# Fitting a minibinder to a bacterial mRNA interferase

Let us begin with a tryptophan. Its broad ring lay on a strand of our target, a bacterial mRNA interferase, in a site it shared with a phenylalanine and two consecutive arginines. Facing them were the second and third helices of a 76-residue minibinder. All structures here were computed rather than measured, so take every effect on binding as a prediction.

Our target: MKRGELWWASLPTPRGSEPGFRRPVVIVQSDMFTRSHIRTVIVAVVTTNVGLAEAPGNVMLTRGRNRLPKDSVINVSQVLTLDKSFLAGRVGHVSPRELAMLENGLRLVLAL

Our starting binder: MRFEDVTEEDLRNMSFGDFFELIDAMADKIEALMALAKSIPDKKSAEYLATAAETKELKALQNRHFEIYRELHPNQ

This is the structural model for those sequences.
Amino acid sequence: MKRGELWWASLPTPRGSEPGFRRPVVIVQSDMFTRSHIRTVIVAVVTTNVGLAEAPGNVMLTRGRNRLPKDSVINVSQVLTLDKSFLAGRVGHVSPRELAMLENGLRLVLAL
Amino acid sequence: MRFEDVTEEDLRNMSFGDFFELIDAMADKIEALMALAKSIPDKKSAEYLATAAETKELKALQNRHFEIYRELHPNQ
């Protein structure tokens, strides 16, 4: 698990006893924290609803080899902390340019 | 095609791109239903209970499609 990797995640529900549901996510947590004994990973939700690319800070991801199979958007307003066991399989990774845009989008939405 | 009409044969013949879009479209609907349920003030109303039941059923369906597809396409 590394920052900028794209994964299938099982997102938990508020009631906890219900099964989660599947959504693609991008890892935004630093590799130093991910390699530590911390049980959790911080992610942003990814969607094929490409109209969300117009929202400030959101990042358009172009489909391609070693990427998602469809054009997608990282929703920087939908950041989650997940147990690492909720990541069900790696799909790909963002480009260095897309990672830089993601970092800028997170700074914008978090006022940092 | 409705999500419940997707068969195991459909999933066997489905490209990874179309599968990705199916799972994502189901996730969008699940989130919309969760938001709708949250907006209903009377948690004992028929509207709330129906929305909550639909949400639960759709989550179960998505997980079944996901697991079946991965078994049929182990390299994706």

The tryptophan was the target's W8, and its companions were F21, R22 and R23. Every swap was made in the binder, and each mutant was built on and compared with the best design so far, which I will call the reference.

## 1. Q62N+E67D

Q62N+E67D appeared to improve predicted binding. Both swaps shortened a helix 3 side chain by one carbon while preserving its chemistry. N62 kept the hydrogen bond to the backbone of target R22 and added packing against target F21, while D67 kept the salt bridge to R22. Binder F19 also reached target W8. Perhaps the shorter side chains allowed a closer fit. The pair was carried forward as the new reference.

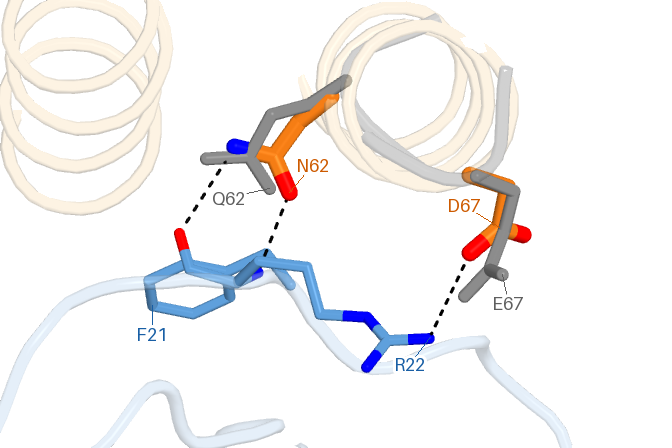
Q62N+E67D beside target F21 and R22, with old side chains gray, new ones orange and target residues blue. Dashes in these pictures mark polar contacts in a single prediction; the text goes by what most predictions agree on, which may be fewer bonds.

## 2. D24Q+R70L

Following D24Q+R70L, predicted affinity fell relative to the reference. On helix 2, Q24 still lay against target T47 and T48 but gave up the salt bridge to target R23. On helix 3, leucine could not replace the arginine's hydrogen bond to the backbone of target A88. Either swap could have been responsible, and neither was kept.

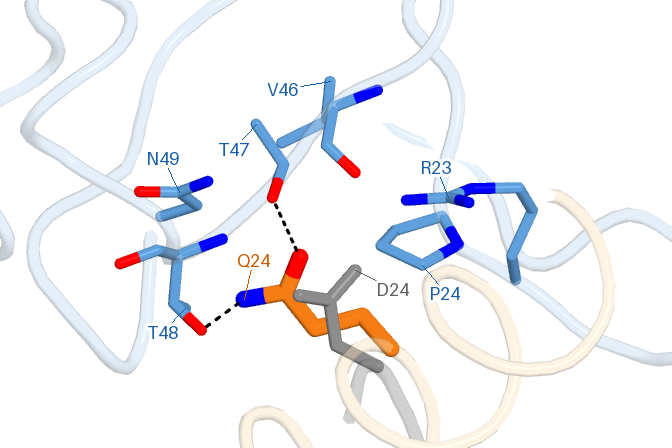
D24Q among target R23, P24, T47 and T48.

## 3. E21L+N63Y

The E21L+N63Y mutant's computed affinity seemed far lower than that of the reference. L21, on helix 2, traded a salt bridge with target K70 for packing. Y63, on helix 3, lost the hydrogen bond to the backbone of target G20, though it gained one to target S10. Binder D18 let go of K70 too, and binder F16 and F20 each lost some packing. The new contacts apparently did not repay those losses.

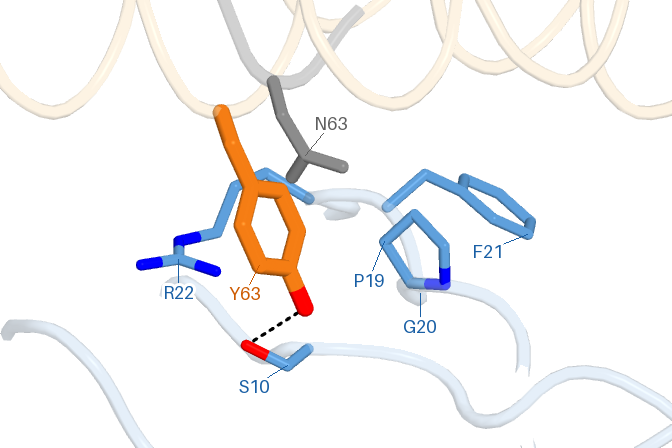
N63Y near target S10, G20, F21 and R22.

## 4. F16M+E31Y

Applied to the reference, F16M+E31Y strongly disfavored modelled binding. Near the start of helix 2, F16 had touched target W8, P69 and V91, whereas methionine reached only P69. Farther along, Y31 rested on target L11, F21 and R23, without the glutamate's salt bridge to R23 or hydrogen bond to target Q78. Losing a ring at 16, adding a bulky one at 31, or both may have spoiled the fit.

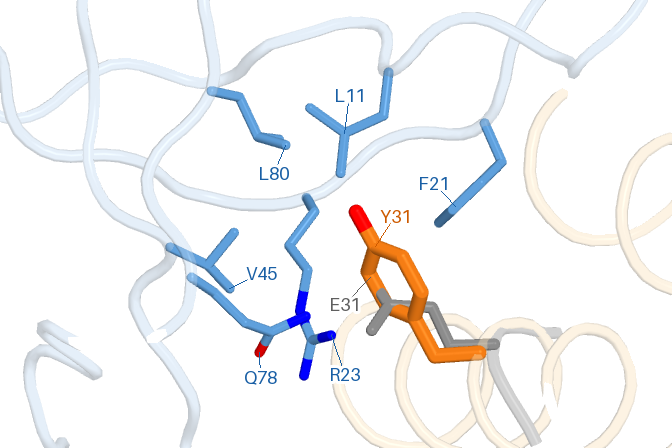
E31Y with target L11, F21, R23 and Q78.

## 5. I23V+D67F

The prediction for I23V+D67F placed it far below the reference. Valine, on helix 2, still met target W8 and R22, though with a smaller side chain. F67 lost the salt bridge to R22 and found no lasting partner. I suspect that missing charge pair, but the smaller valine may have contributed.

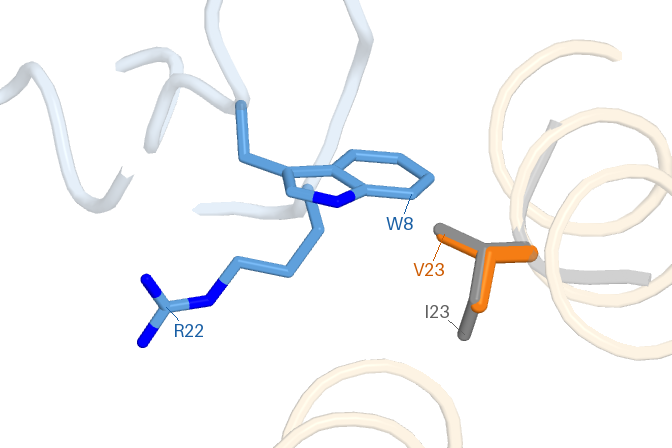
I23V facing target W8 and R22.

## 6. A27Q+D28Y

A27Q+D28Y appeared to impair predicted binding severely. In the reference, the small A27 sat against target F21 and R23, while its helix 2 neighbor D28 paired with R23 and hydrogen-bonded to target T47. The mutant could not be placed reliably on the target, so crowding by the larger side chains remained only a plausible explanation.

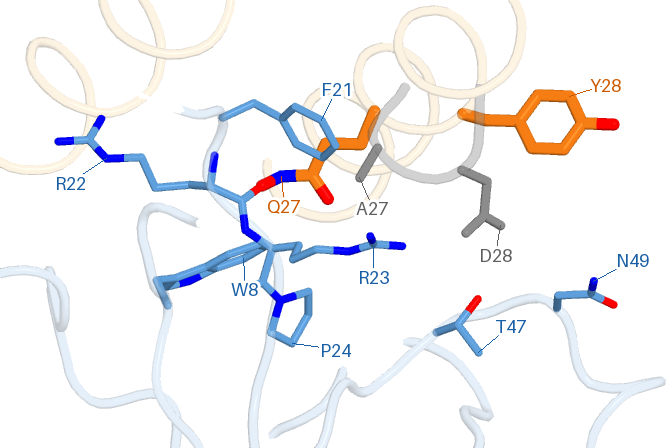
A27Q+D28Y with target F21, R23 and T47.

## 7. F19W+E21Q

After F19W+E21Q, predicted affinity was roughly maintained. On helix 2, W19 leaned on target W8 as the phenylalanine had, and Q21 stayed against target K70 without the salt bridge. Binder F16 lost touch with target V91, and binder F20 with K70. That salt bridge looked dispensable in this setting, but with no clear gain the reference stood.

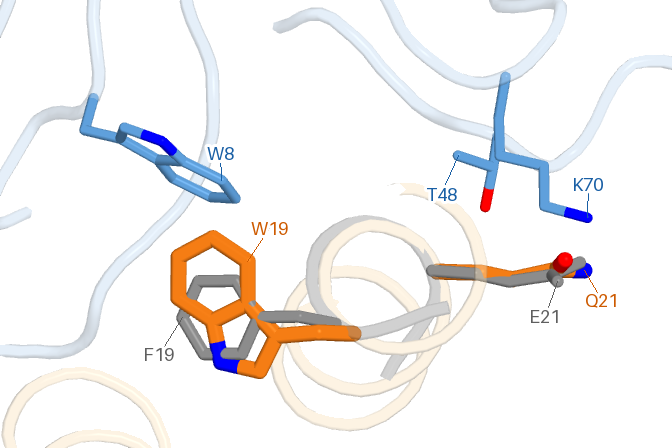
F19W+E21Q beside target W8, T48 and K70.

## 8. F20W+F66E

Seemingly, F20W+F66E had far lower predicted affinity than the reference. F20, on helix 2, had nestled among target W8, P24, T48, L68, P69 and K70, while F66, on helix 3, covered target W8 and R22. No dependable arrangement emerged for the mutant. Tryptophan may have been too large for the first spot, or glutamate too polar for the second.

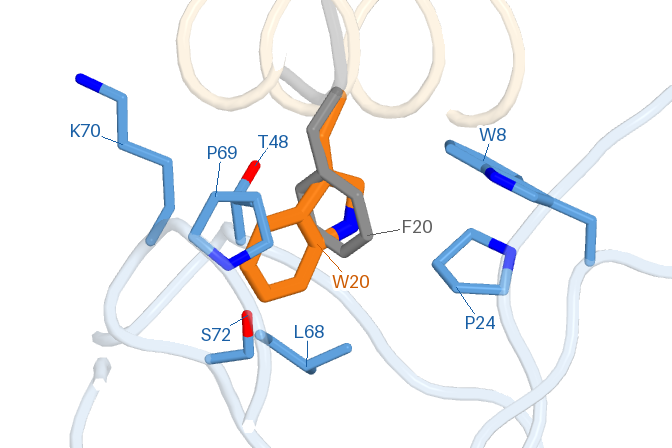
F20W, with the mutant laid onto the reference's pose, among target W8, P24, T48, L68 and P69.

## 9. D28S+E31L

Introduced into the reference, D28S+E31L disfavored computed binding. Both helix 2 acids had formed salt bridges with target R23. Now S28 only grazed target R23 and T47, and L31 kept just the packing on target F21. Binder M34 gained contact with target P14, but removing two polar partners of one arginine probably cost more.

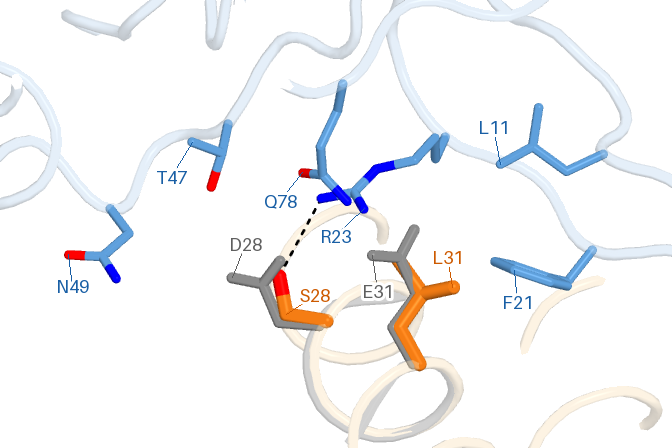
D28S+E31L around target F21, R23, T47 and Q78.

## 10. I23R+D24E

Modelling I23R+D24E against the target put it far below the reference. Binder I23 had rested on target W8 and R22, and D24 had fitted against target R23, T47 and T48. The mutant's placement was too uncertain to read contacts from. A positive charge beside the target's arginines was a likely liability, although the longer acid could also have interfered.

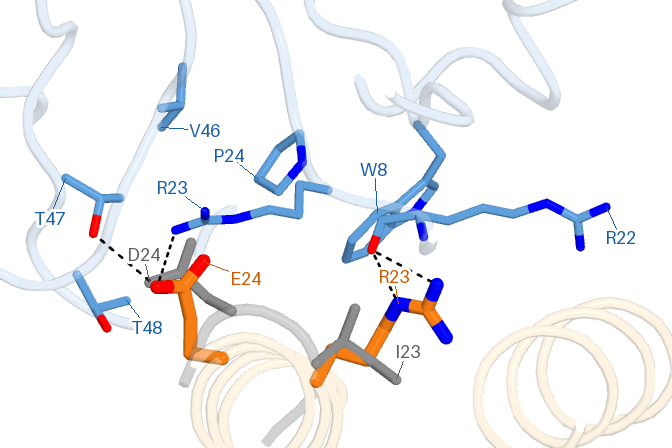
I23R+D24E with target W8, R22, R23 and T48.

## 11. I30E+F66E

I30E+F66E appeared to weaken predicted binding greatly. I30, on helix 2, had lain against target F21, and F66 against target W8 and R22. Again, no trustworthy complex resulted. Both swaps put charge where hydrophobic side chains had met aromatic rings, and the cost of stripping water from a carboxylate may explain the drop.

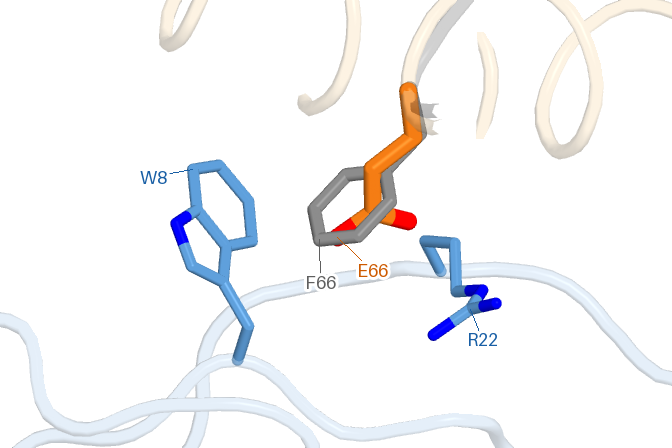
F66E, with the mutant superimposed on the reference's pose, beside target W8 and R22.

## 12. F66D+R70Y

With F66D+R70Y, expected affinity dropped far below that of the reference. Helix 3 gave up both the ring that covered target W8 and R22 and the arginine that reached the backbone of target A88. Where this mutant would sit was unclear. An acid near R22 might sound attractive, but it probably could not stand in for a broad nonpolar face.

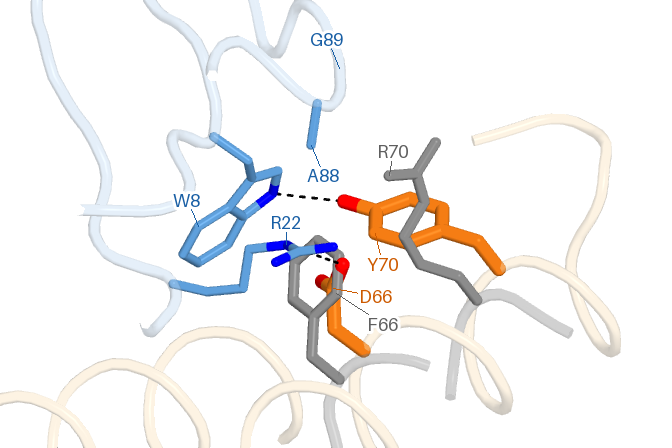
F66D+R70Y near target W8, R22, A88 and G89.

## 13. F16V+F66Q

The modelled affinity of F16V+F66Q seemed much lower than the reference's. Both phenylalanines had touched target W8, and without them the binder had no reliable placement. Glutamine is neutral, so added charge could not explain this result. Every mutant lacking F66 fared badly, which suggested that its ring mattered, though each carried a second swap.

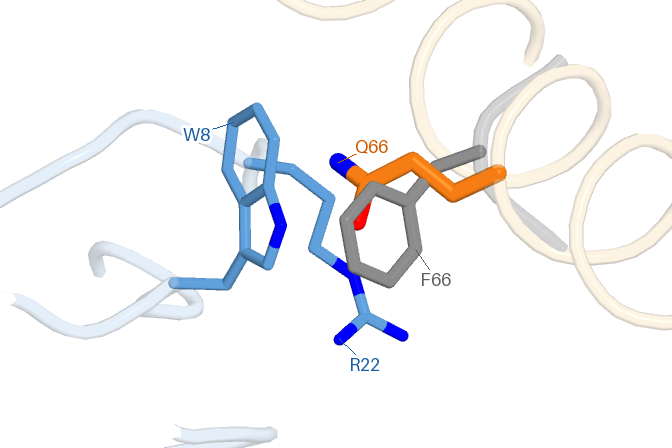
F66Q, with the mutant overlaid on the reference's pose, next to target W8 and R22.

## 14. D24T+K59I

Applied to the reference, D24T+K59I favored predicted binding. T24 gave up the aspartate's hydrogen bonds and its salt bridge to target R23, and packed against target P24, T47 and T48. On helix 3, I59 stayed on target F21 but lost the lysine's contact with target T13 and salt bridge to target E18. Elsewhere, binder F20 exchanged target K70 for V91, and binder E21 and M34 reached target T48 and P14, respectively.

Notice that two salt bridges disappeared. Better packing with less charge to bury may have outweighed them, although neither swap was tested alone. This mutant became the reference.

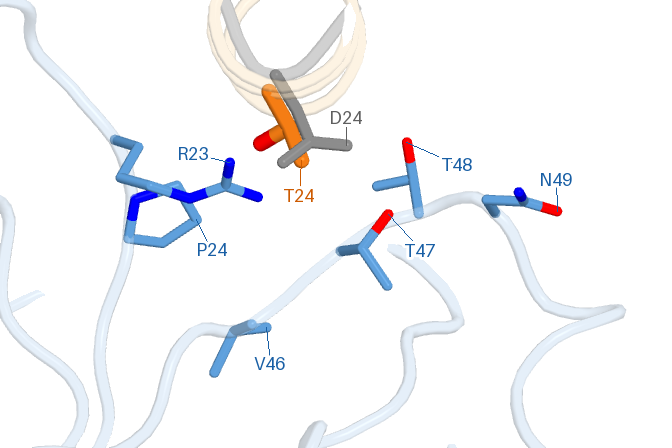
D24T among target R23, P24, T47 and T48.

## 15. T24M+A27S

The prediction for T24M+A27S ranked it below the new reference. Methionine touched the same target residues as threonine, and serine added hydrogen bonds with target R22 and R23. However, binder F16 left target W8, binder D18 lost its salt bridge to target K70, and binder F20 moved from target V91 back to K70. The extra bulk may have nudged the start of helix 2 out of place.

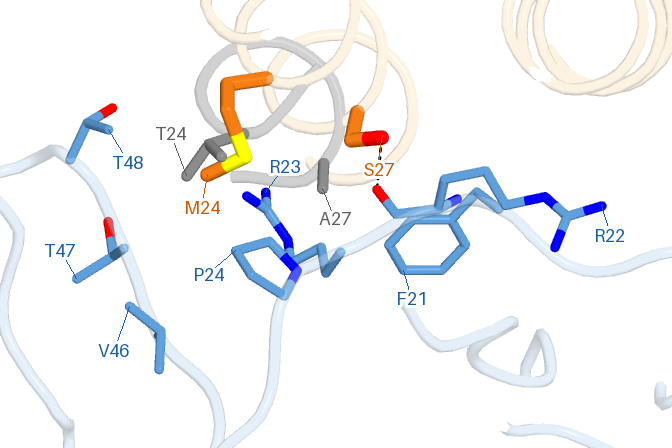
T24M+A27S facing target F21, R22, R23, P24, T47 and T48.

## 16. R2K+E21D

R2K+E21D appeared to have essentially no effect on predicted binding. Binder position 2, in a loop, had no persistent target contact before or after. D21 preserved the salt bridge to target K70 and added a hydrogen bond to target T48, while binder Y48 gained one to target R15. These additions brought no evident benefit, and the reference stayed.

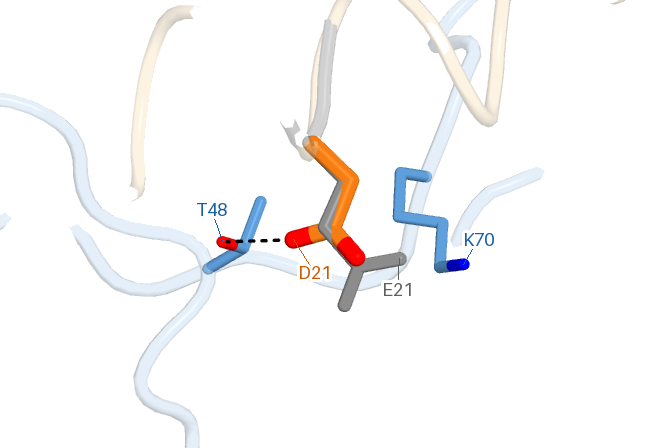
E21D beside target T48 and K70.

## 17. F16Y+E31N

Following F16Y+E31N, computed affinity held about level with the reference. Y16 remained on target P69 and hydrogen-bonded to target W8, in place of packing on W8 and V91. N31 stayed on target F21 and replaced the salt bridge to target R23 with a hydrogen bond. Bonds to target Q78 and A88 were lost. Retaining a ring at 16 and a modest polar side chain at 31 may have sufficed, but neither swap was carried forward.

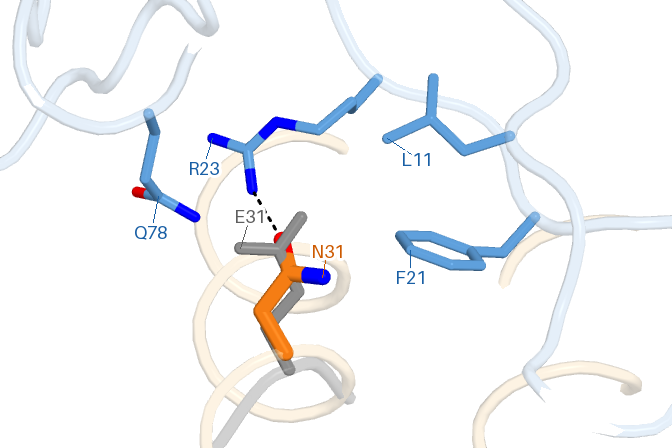
E31N with target L11, F21, R23 and Q78.

## What this target wanted

The best design overall was mutant 14, carrying D24T+K59I+Q62N+D67 in place of E67. It was predicted to bind far better than the start, with a confidently modelled interface.

Its sequence: MRFEDVTEEDLRNMSFGDFFELITAMADKIEALMALAKSIPDKKSAEYLATAAETKELIALNNRHFDIYRELHPNQ

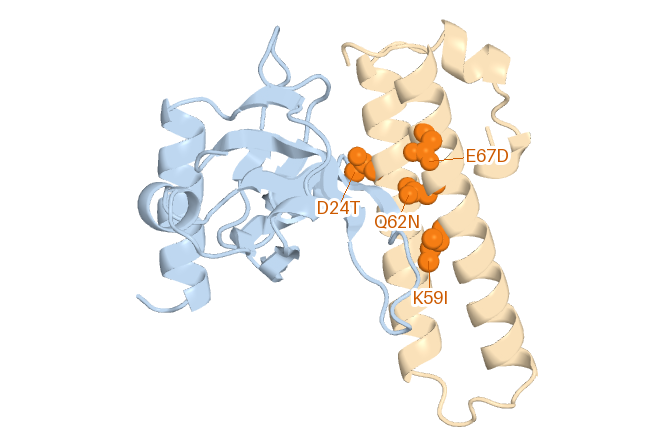
The whole final complex, with the target pale blue, the binder pale orange and side chains that differ from the start as orange spheres.

So what should you take away? The predictions favored a hydrophobic cover over target W8 and its surroundings, made of aromatic rings at binder positions 16, 19, 20 and 66 and isoleucine at 23. Around target F21, they favored binder I30, M34 and I59. Between these patches, compact side chains did best, with threonine at 24 and alanine at 27.

They also favored polar partners for the target's arginines: the short binder residues N62, N63 and D67 for R22, and D28 with glutamate or asparagine at 31 for R23. Binder position 21, beside target K70, accepted either acid or glutamine.

Because the swaps came in pairs, each of these preferences was an inference. With that caution, the predictions argued against charge at binder positions 23 and 30, a polar replacement for F66, and extra bulk at 20, 24, 27, 28, 31, 63 or 67. Added hydrogen bonds and salt bridges were no guarantee of better predicted binding, and the fit of the whole helix seemed to matter more.